Interviewer: A tyrosine on a target helix, right beside a phenylalanine, is the landmark of this site. The target is a glutaredoxin domain-containing protein from Suillineae, and the binder is a 67-residue minibinder.

The target sequence is: MDSKQIQEFVDNSLKDNGLVVFIRTSPSCYFCQQALRFLRQYPELHGKSIDLSETGEQQAIISYLGSLPGSAPTFPRVFANKELIGGYSDLESLGVSGIKAIIQKV

The starting binder is: MALHRNYSEREIRRVARRVERRALRKGLPGMALFHILEAIFGPAMMRRNERWINRLQRRYQRALAAQ

The two are predicted to dock like this:
Amino acid sequence: MDSKQIQEFVDNSLKDNGLVVFIRTSPSCYFCQQALRFLRQYPELHGKSIDLSETGEQQAIISYLGSLPGSAPTFPRVFANKELIGGYSDLESLGVSGIKAIIQKV
Amino acid sequence: MALHRNYSEREIRRVARRVERRALRKGLPGMALFHILEAIFGPAMMRRNERWINRLQRRYQRALAAQ
Repeated sequence: MDSKQIQEFVDNSLKDNGLVVFIRTSPSCYFCQQALRFLRQYPELHGKSIDLSETGEQQAIISYLGSLPGSAPTFPRVFANKELIGGYSDLESLGVSGIKAIIQKV
Repeated sequence: MALHRNYSEREIRRVARRVERRALRKGLPGMALFHILEAIFGPAMMRRNERWINRLQRRYQRALAAQ
């Protein structure tokens, strides 16, 4: 994929999903697994996970994510209503009600 | 066991690095290392130190690959 296609993939994922979690499970990511468990535990959030290890475009997606405001070069990366909210600790701290409040903003 | 006490950041780093060195000598997979650290620190302490734990994870994976 070229850089425009990478940007469109990420931007559309954020546009189409109120809650998006970018993860990298290969070779391993402890907090990515905790984030996936959180999404499975609360299906009412309709969270989308994107595992960069599975895309074949990992480095290009990381580069684009790093260019966005507030991005850190760590995983998991959690977005709600197109805004970076942080990592797993931020997801857990907000909880279901906090995340719903963010994704339901117009 | 009383493994889930309140650790300072310095204590977390010291203990985690000691456990990491032993795990590396044994060639343990990264998830095994971090399950051990969760057992020592508890899930709340792991979350509070997420950024540092993630840096340790990346370092450990690089060290494993170099063996």

How do they meet?

Designer: The structures and binding outcomes are all computational estimates, and none has been measured. That tyrosine is the target's Tyr30, and the binder's second helix lies against it with Met31, Phe34 and Glu38. The binder's third helix runs past target Phe31, from Tyr88 and Ser89 at one end of the site to the loop holding Pro27 and Ser28 at the other.

Interviewer: What happens with lysine 26 to leucine and arginine 58 to aspartate in the binder?

Designer: Predicted affinity increases, and this mutant becomes the working design. Position 26, on the first helix, has no lasting target contact either way. On the third helix, Arg58 only grazes target Arg24, Pro73 and Thr74, whereas Asp58 forms a salt bridge with Arg24. Binder Gln61 also gains a hydrogen bond to Arg24, while Gln57 loses one to the target's Ser28 backbone. Charge pairing plausibly helps, though this mutant alone cannot separate the substitutions.

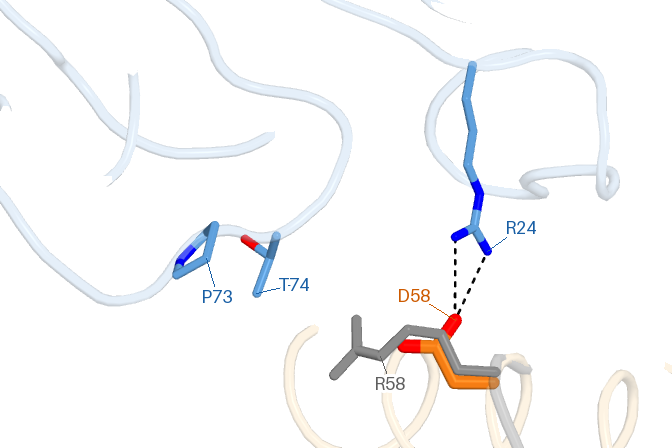
Arginine 58 to aspartate, with the old side chain gray, the new one orange, and target Arg24, Pro73 and Thr74 blue. Here and below, any dashes link polar atoms that lie close in one sampled model; a bond that most other predictions lack is treated as absent in the text.

Interviewer: And methionine 31 to tyrosine with glutamate 38 to leucine?

Designer: That ranks far lower. In the working design, Met31 rests against target Ser28, Tyr30 and Gln33, and Glu38 hydrogen-bonds to Tyr30. The mutant has no reliable placement, so its contacts are unknown. A rigid ring may fit poorly at 31, or leucine may be too nonpolar for 38.

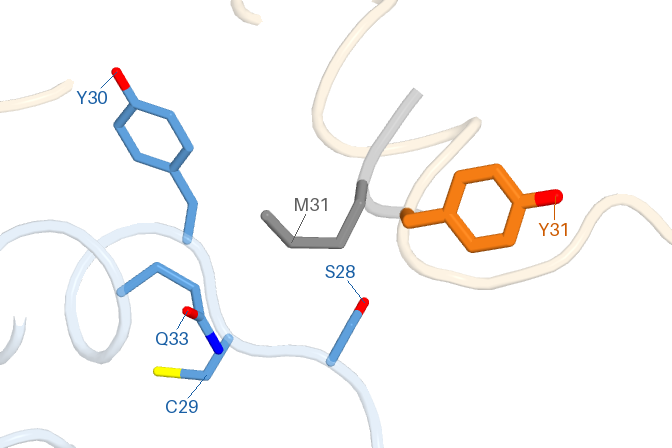
Methionine 31 to tyrosine, near target Ser28, Tyr30 and Gln33.

Interviewer: What about asparagine 54 to glutamine?

Designer: Predicted binding is weaker. Both amides reach from the third helix to hydrogen-bond with the backbone of target Phe75, and glutamine adds packing against Thr74 and Phe75. Elsewhere, binder Gln57 regains its bond to the Ser28 backbone and Gln61 loses its bond to Arg24. The longer side chain may shift the helix, so extra contact need not help.

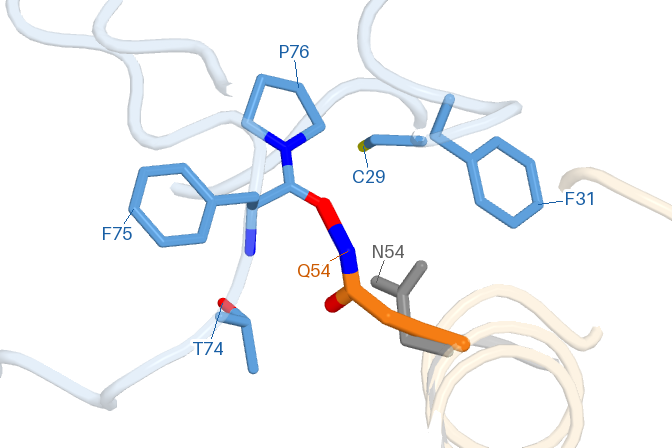
Asparagine 54 to glutamine, beside target Phe31, Thr74 and Phe75.

Interviewer: How does methionine 46 to asparagine fare alongside glutamine 61 to asparagine?

Designer: Predicted affinity decreases sharply, and the complex becomes uncertain. On the third helix, Met46 normally covers target Tyr30 and Phe31, while Gln61 touches Pro27 and hydrogen-bonds to Arg24 and Ser28. Asparagine could be too polar for the aromatic patch, too short for the loop, or both.

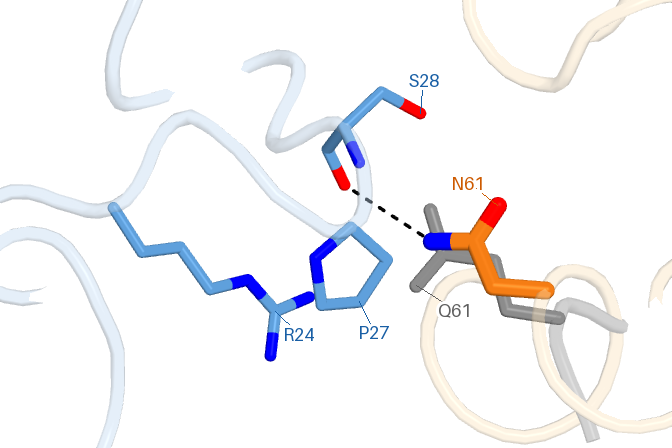
Glutamine 61 to asparagine, with target Arg24, Pro27 and Ser28.

Interviewer: And methionine 31 to serine with glutamate 38 to tyrosine?

Designer: This mutant ranks much lower, with no dependable bound arrangement. Serine is probably too small to replace Met31 against target Ser28, Tyr30 and Gln33, and a bulky ring replaces the carboxylate that bonds to Tyr30. Either substitution could be responsible.

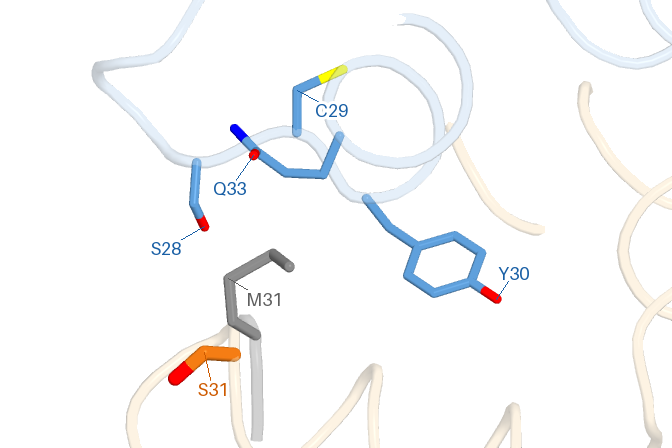
Methionine 31 to serine, laid onto the earlier design's pose near target Ser28, Tyr30 and Gln33.

Interviewer: What does changing aspartate 58 to arginine do?

Designer: Predicted affinity is lower. The salt bridge to target Arg24 disappears, as does binder Gln61's bond to it, and Arg58 finds no stable partner. Because Leu26 stays, this comparison isolates position 58 and supports a contribution from the aspartate itself.

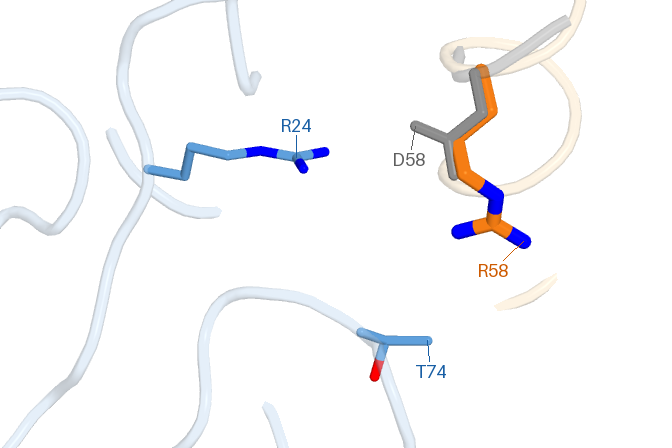
Aspartate 58 to arginine, with target Arg24 and Thr74.

Interviewer: And aspartate 58 to glutamine?

Designer: It also ranks lower. Gln58 makes no persistent contact, and the same links to target Arg24 are lost. Since glutamine is neutral, merely avoiding a positive charge seems insufficient. The negative charge appears to matter, and Asp58 stays.

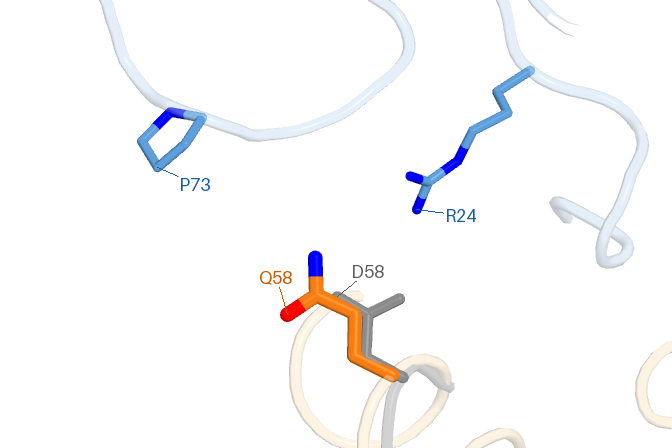
Aspartate 58 to glutamine, with target Arg24 and Pro73.

Interviewer: What comes of glutamate 38 to methionine?

Designer: Predicted binding is much weaker, and the binder cannot be placed with confidence. Methionine has similar reach but lacks the carboxylate that accepts a hydrogen bond from target Tyr30. Here a substitution at 38 is enough on its own, suggesting that the position tolerates a nonpolar side chain poorly.

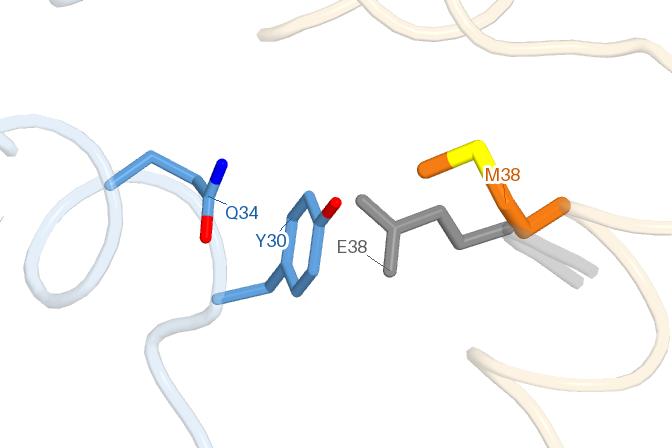
Glutamate 38 to methionine, near target Tyr30 and Gln34.

Interviewer: How about glutamate 50 to valine?

Designer: Predicted affinity is far lower. Glu50, on the third helix, nestles against target Phe31, Gly87, Tyr88 and Ser89, hydrogen-bonding to the Tyr88 and Ser89 backbone and the Ser89 side chain. Backbone amides and a hydroxyl are natural partners for a carboxylate. Valine's side chain cannot accept such bonds, which may explain why no trustworthy complex emerges.

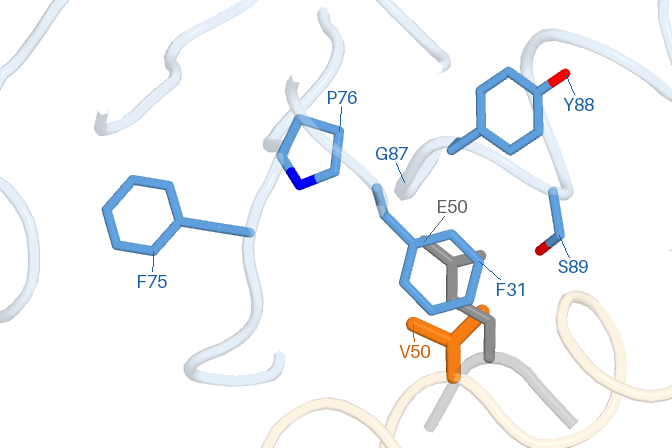
Glutamate 50 to valine, among target Phe31, Gly87, Tyr88 and Ser89.

Interviewer: And glutamate 50 to leucine?

Designer: That too ranks far lower, with its placement unresolved. Leucine is closer to glutamate in size and removes a negative charge near target Asp90, yet neither feature compensates. The likely loss is again the hydrogen bonding to Tyr88 and Ser89.

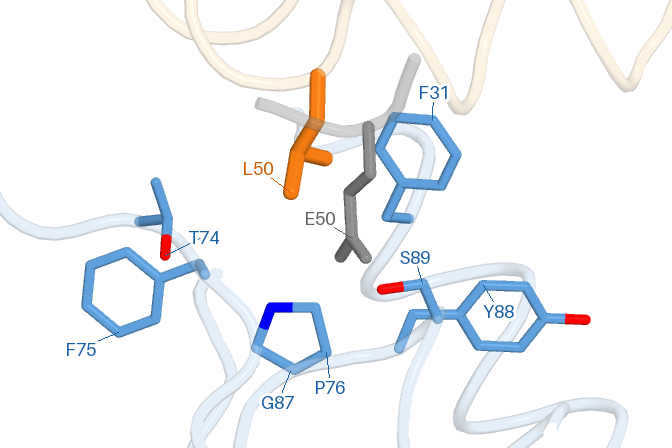
Glutamate 50 to leucine, among target Phe31, Pro76, Tyr88 and Ser89.

Interviewer: What about glutamate 38 to phenylalanine plus aspartate 58 to glycine?

Designer: Predicted affinity decreases greatly. The groups that bond to target Tyr30 and Arg24 are both gone, and glycine may also loosen the third helix. The modelled complex is too uncertain to show new contacts, and the loss cannot be divided between the substitutions.

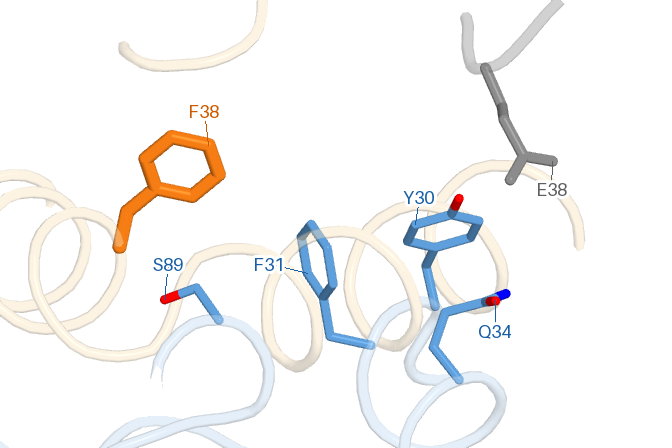
Glutamate 38 to phenylalanine, laid onto the earlier design's pose near target Tyr30, Phe31 and Gln34.

Interviewer: How does glutamine 61 to glycine compare?

Designer: Predicted binding is weaker. Gln61 lies against target Pro27 and hydrogen-bonds to Arg24 and to Ser28, including its backbone. Glycine keeps no regular contact with that loop. The missing side chain is the simplest explanation, though added flexibility could contribute.

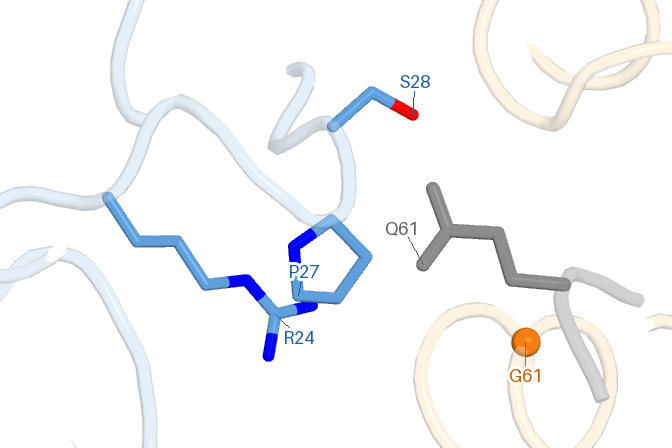
Glutamine 61 to glycine, with target Arg24, Pro27 and Ser28.

Interviewer: And methionine 46 to isoleucine?

Designer: The mutant ranks much lower and has no clear docking position. Both residues are hydrophobic, so shape is the probable issue. Flexible Met46 spans target Tyr30 and Phe31, whereas isoleucine is shorter and branches next to the backbone.

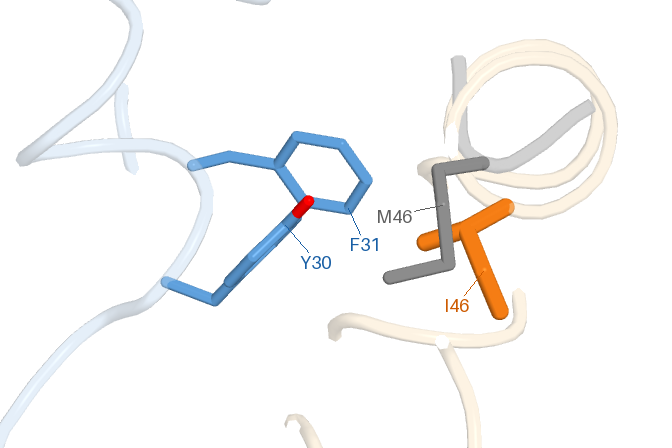
Methionine 46 to isoleucine, beside target Tyr30 and Phe31.

Interviewer: And isoleucine 53 to leucine?

Designer: Predicted affinity is much higher, so Leu53 joins the working design. Both side chains extend from the third helix onto target Phe31. With leucine, binder Asn54 also meets Phe31, Arg47 touches target Ser89, and Glu50 is no longer close to the like charge of target Asp90. Moving the branch away from the backbone may favor the helix and let it sit better.

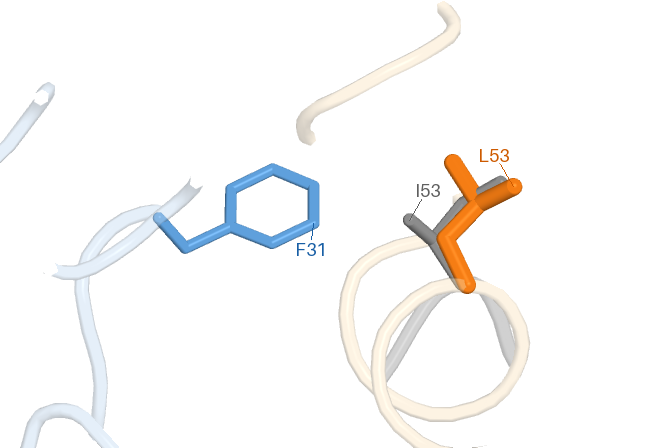
Isoleucine 53 to leucine, beside target Phe31.

Interviewer: What does phenylalanine 34 to methionine do?

Designer: Predicted binding is stronger, and Met34 is carried forward. Either residue lies against target Tyr30, but now binder His35 does too. Gln57 regains its hydrogen bond to the target's Ser28 backbone, while Gln61 loses contact with Pro27. A flexible chain may let the second helix settle around the tyrosine more easily than a ring does.

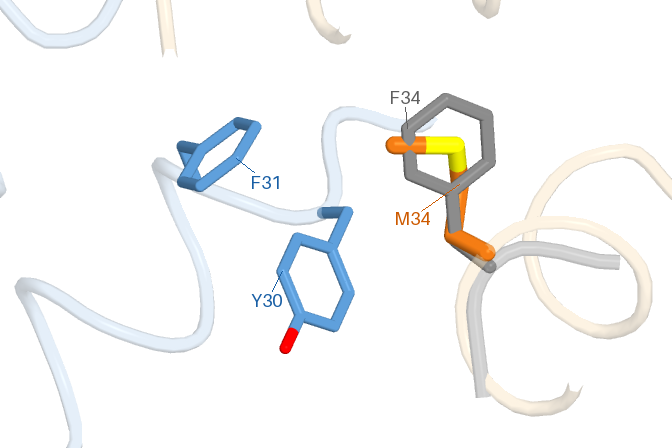
Phenylalanine 34 to methionine, with target Tyr30 and Phe31.

Interviewer: How about glutamate 38 to asparagine with aspartate 58 to glutamate?

Designer: Predicted affinity is about the same, and neither is kept. Asn38 only brushes target Tyr30, losing the hydrogen bond, while Glu58 retains the salt bridge and adds packing against target Arg24. The effects might cancel. Alternatively, a small polar residue may be acceptable at 38, so that hydrogen bond cannot be called essential.

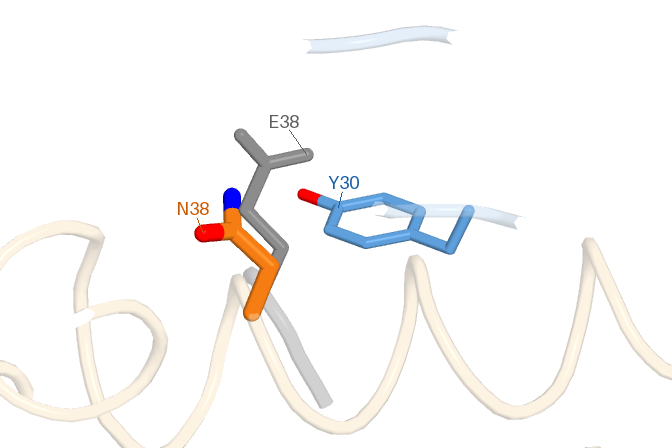
Glutamate 38 to asparagine, beside target Tyr30.

Interviewer: And leucine 53 to phenylalanine?

Designer: The ranking is essentially unchanged, so Leu53 remains. Phenylalanine contacts target Phe31 as leucine does. There seems to be room for a ring, which fits the idea that isoleucine's drawback is its branching.

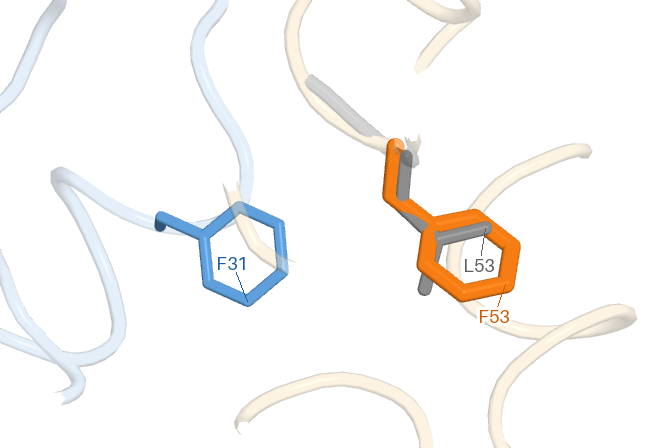
Leucine 53 to phenylalanine, beside target Phe31.

Interviewer: What happens with glutamate 50 to glutamine?

Designer: Predicted affinity decreases. Gln50 keeps the backbone hydrogen bonds to target Tyr88 and Ser89, but loses the bond to the Ser89 side chain and trades packing on Gly87 for Ser89. A neutral amide apparently does only part of the carboxylate's job.

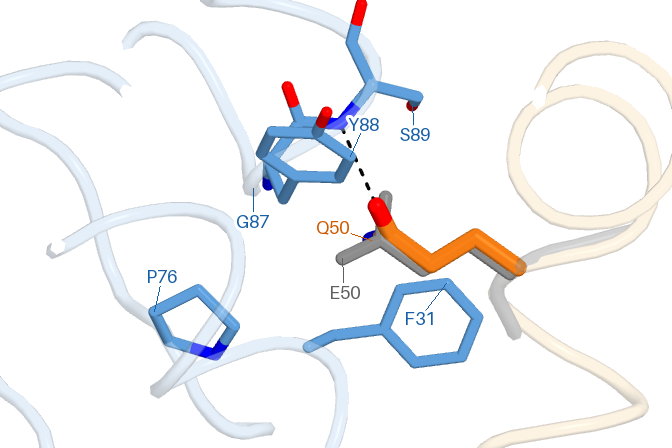
Glutamate 50 to glutamine, among target Phe31, Gly87, Tyr88 and Ser89.

Interviewer: And arginine 47 to tyrosine with glutamate 50 to aspartate?

Designer: The pair ranks lower. On the third helix, Tyr47 lies against target Tyr88 and Glu92, as arginine does. Asp50 still hydrogen-bonds to Ser89 but loses Gly87 and Tyr88, including the Tyr88 backbone bond. Shorter reach is a plausible cause, although Tyr47 may contribute.

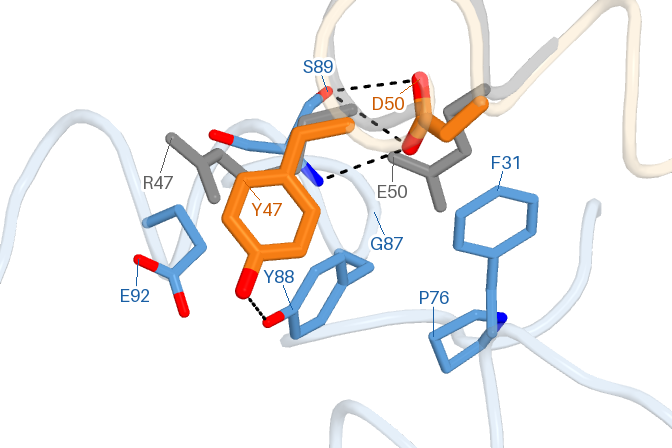
Glutamate 50 to aspartate and arginine 47 to tyrosine, with target Phe31, Tyr88, Ser89 and Glu92.

Interviewer: Which design ranks highest overall?

Designer: The one combining lysine 26 to leucine, phenylalanine 34 to methionine, isoleucine 53 to leucine and arginine 58 to aspartate. Its predicted affinity is far higher than the starting binder's, and its interface is modelled with confidence.

Its sequence is: MALHRNYSEREIRRVARRVERRALRLGLPGMALMHILEAIFGPAMMRRNERWLNRLQDRYQRALAAQ

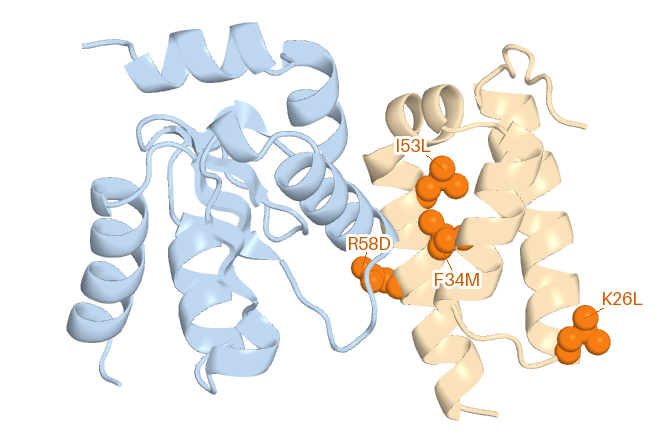
The whole final complex, with the target pale blue, the binder pale orange and side chains that differ from the start as orange spheres.

Interviewer: So what does this target want from a binder?

Designer: Around target Tyr30 and Phe31, the predictions favor flexible methionines at binder positions 34 and 46, and leucine or phenylalanine at 53. Met31 belongs to that patch too, though no mutant isolates it. Among the polar contacts, they favor glutamate at 50 for target Tyr88 and Ser89, an acidic residue at 58 for Arg24, asparagine at 54 for the Phe75 backbone, and glutamine at 61 for Ser28. Binder Gln57 also bonds to that loop and Arg47 covers target Tyr88, but their individual importance is untested.

The predictions argue against isoleucine at 46 or 53, large nonpolar side chains at 38, and uncharged residues at 50, especially hydrophobic ones. They also disfavor lengthening Asn54, removing the side chain at 61, or giving up the negative charge at 58.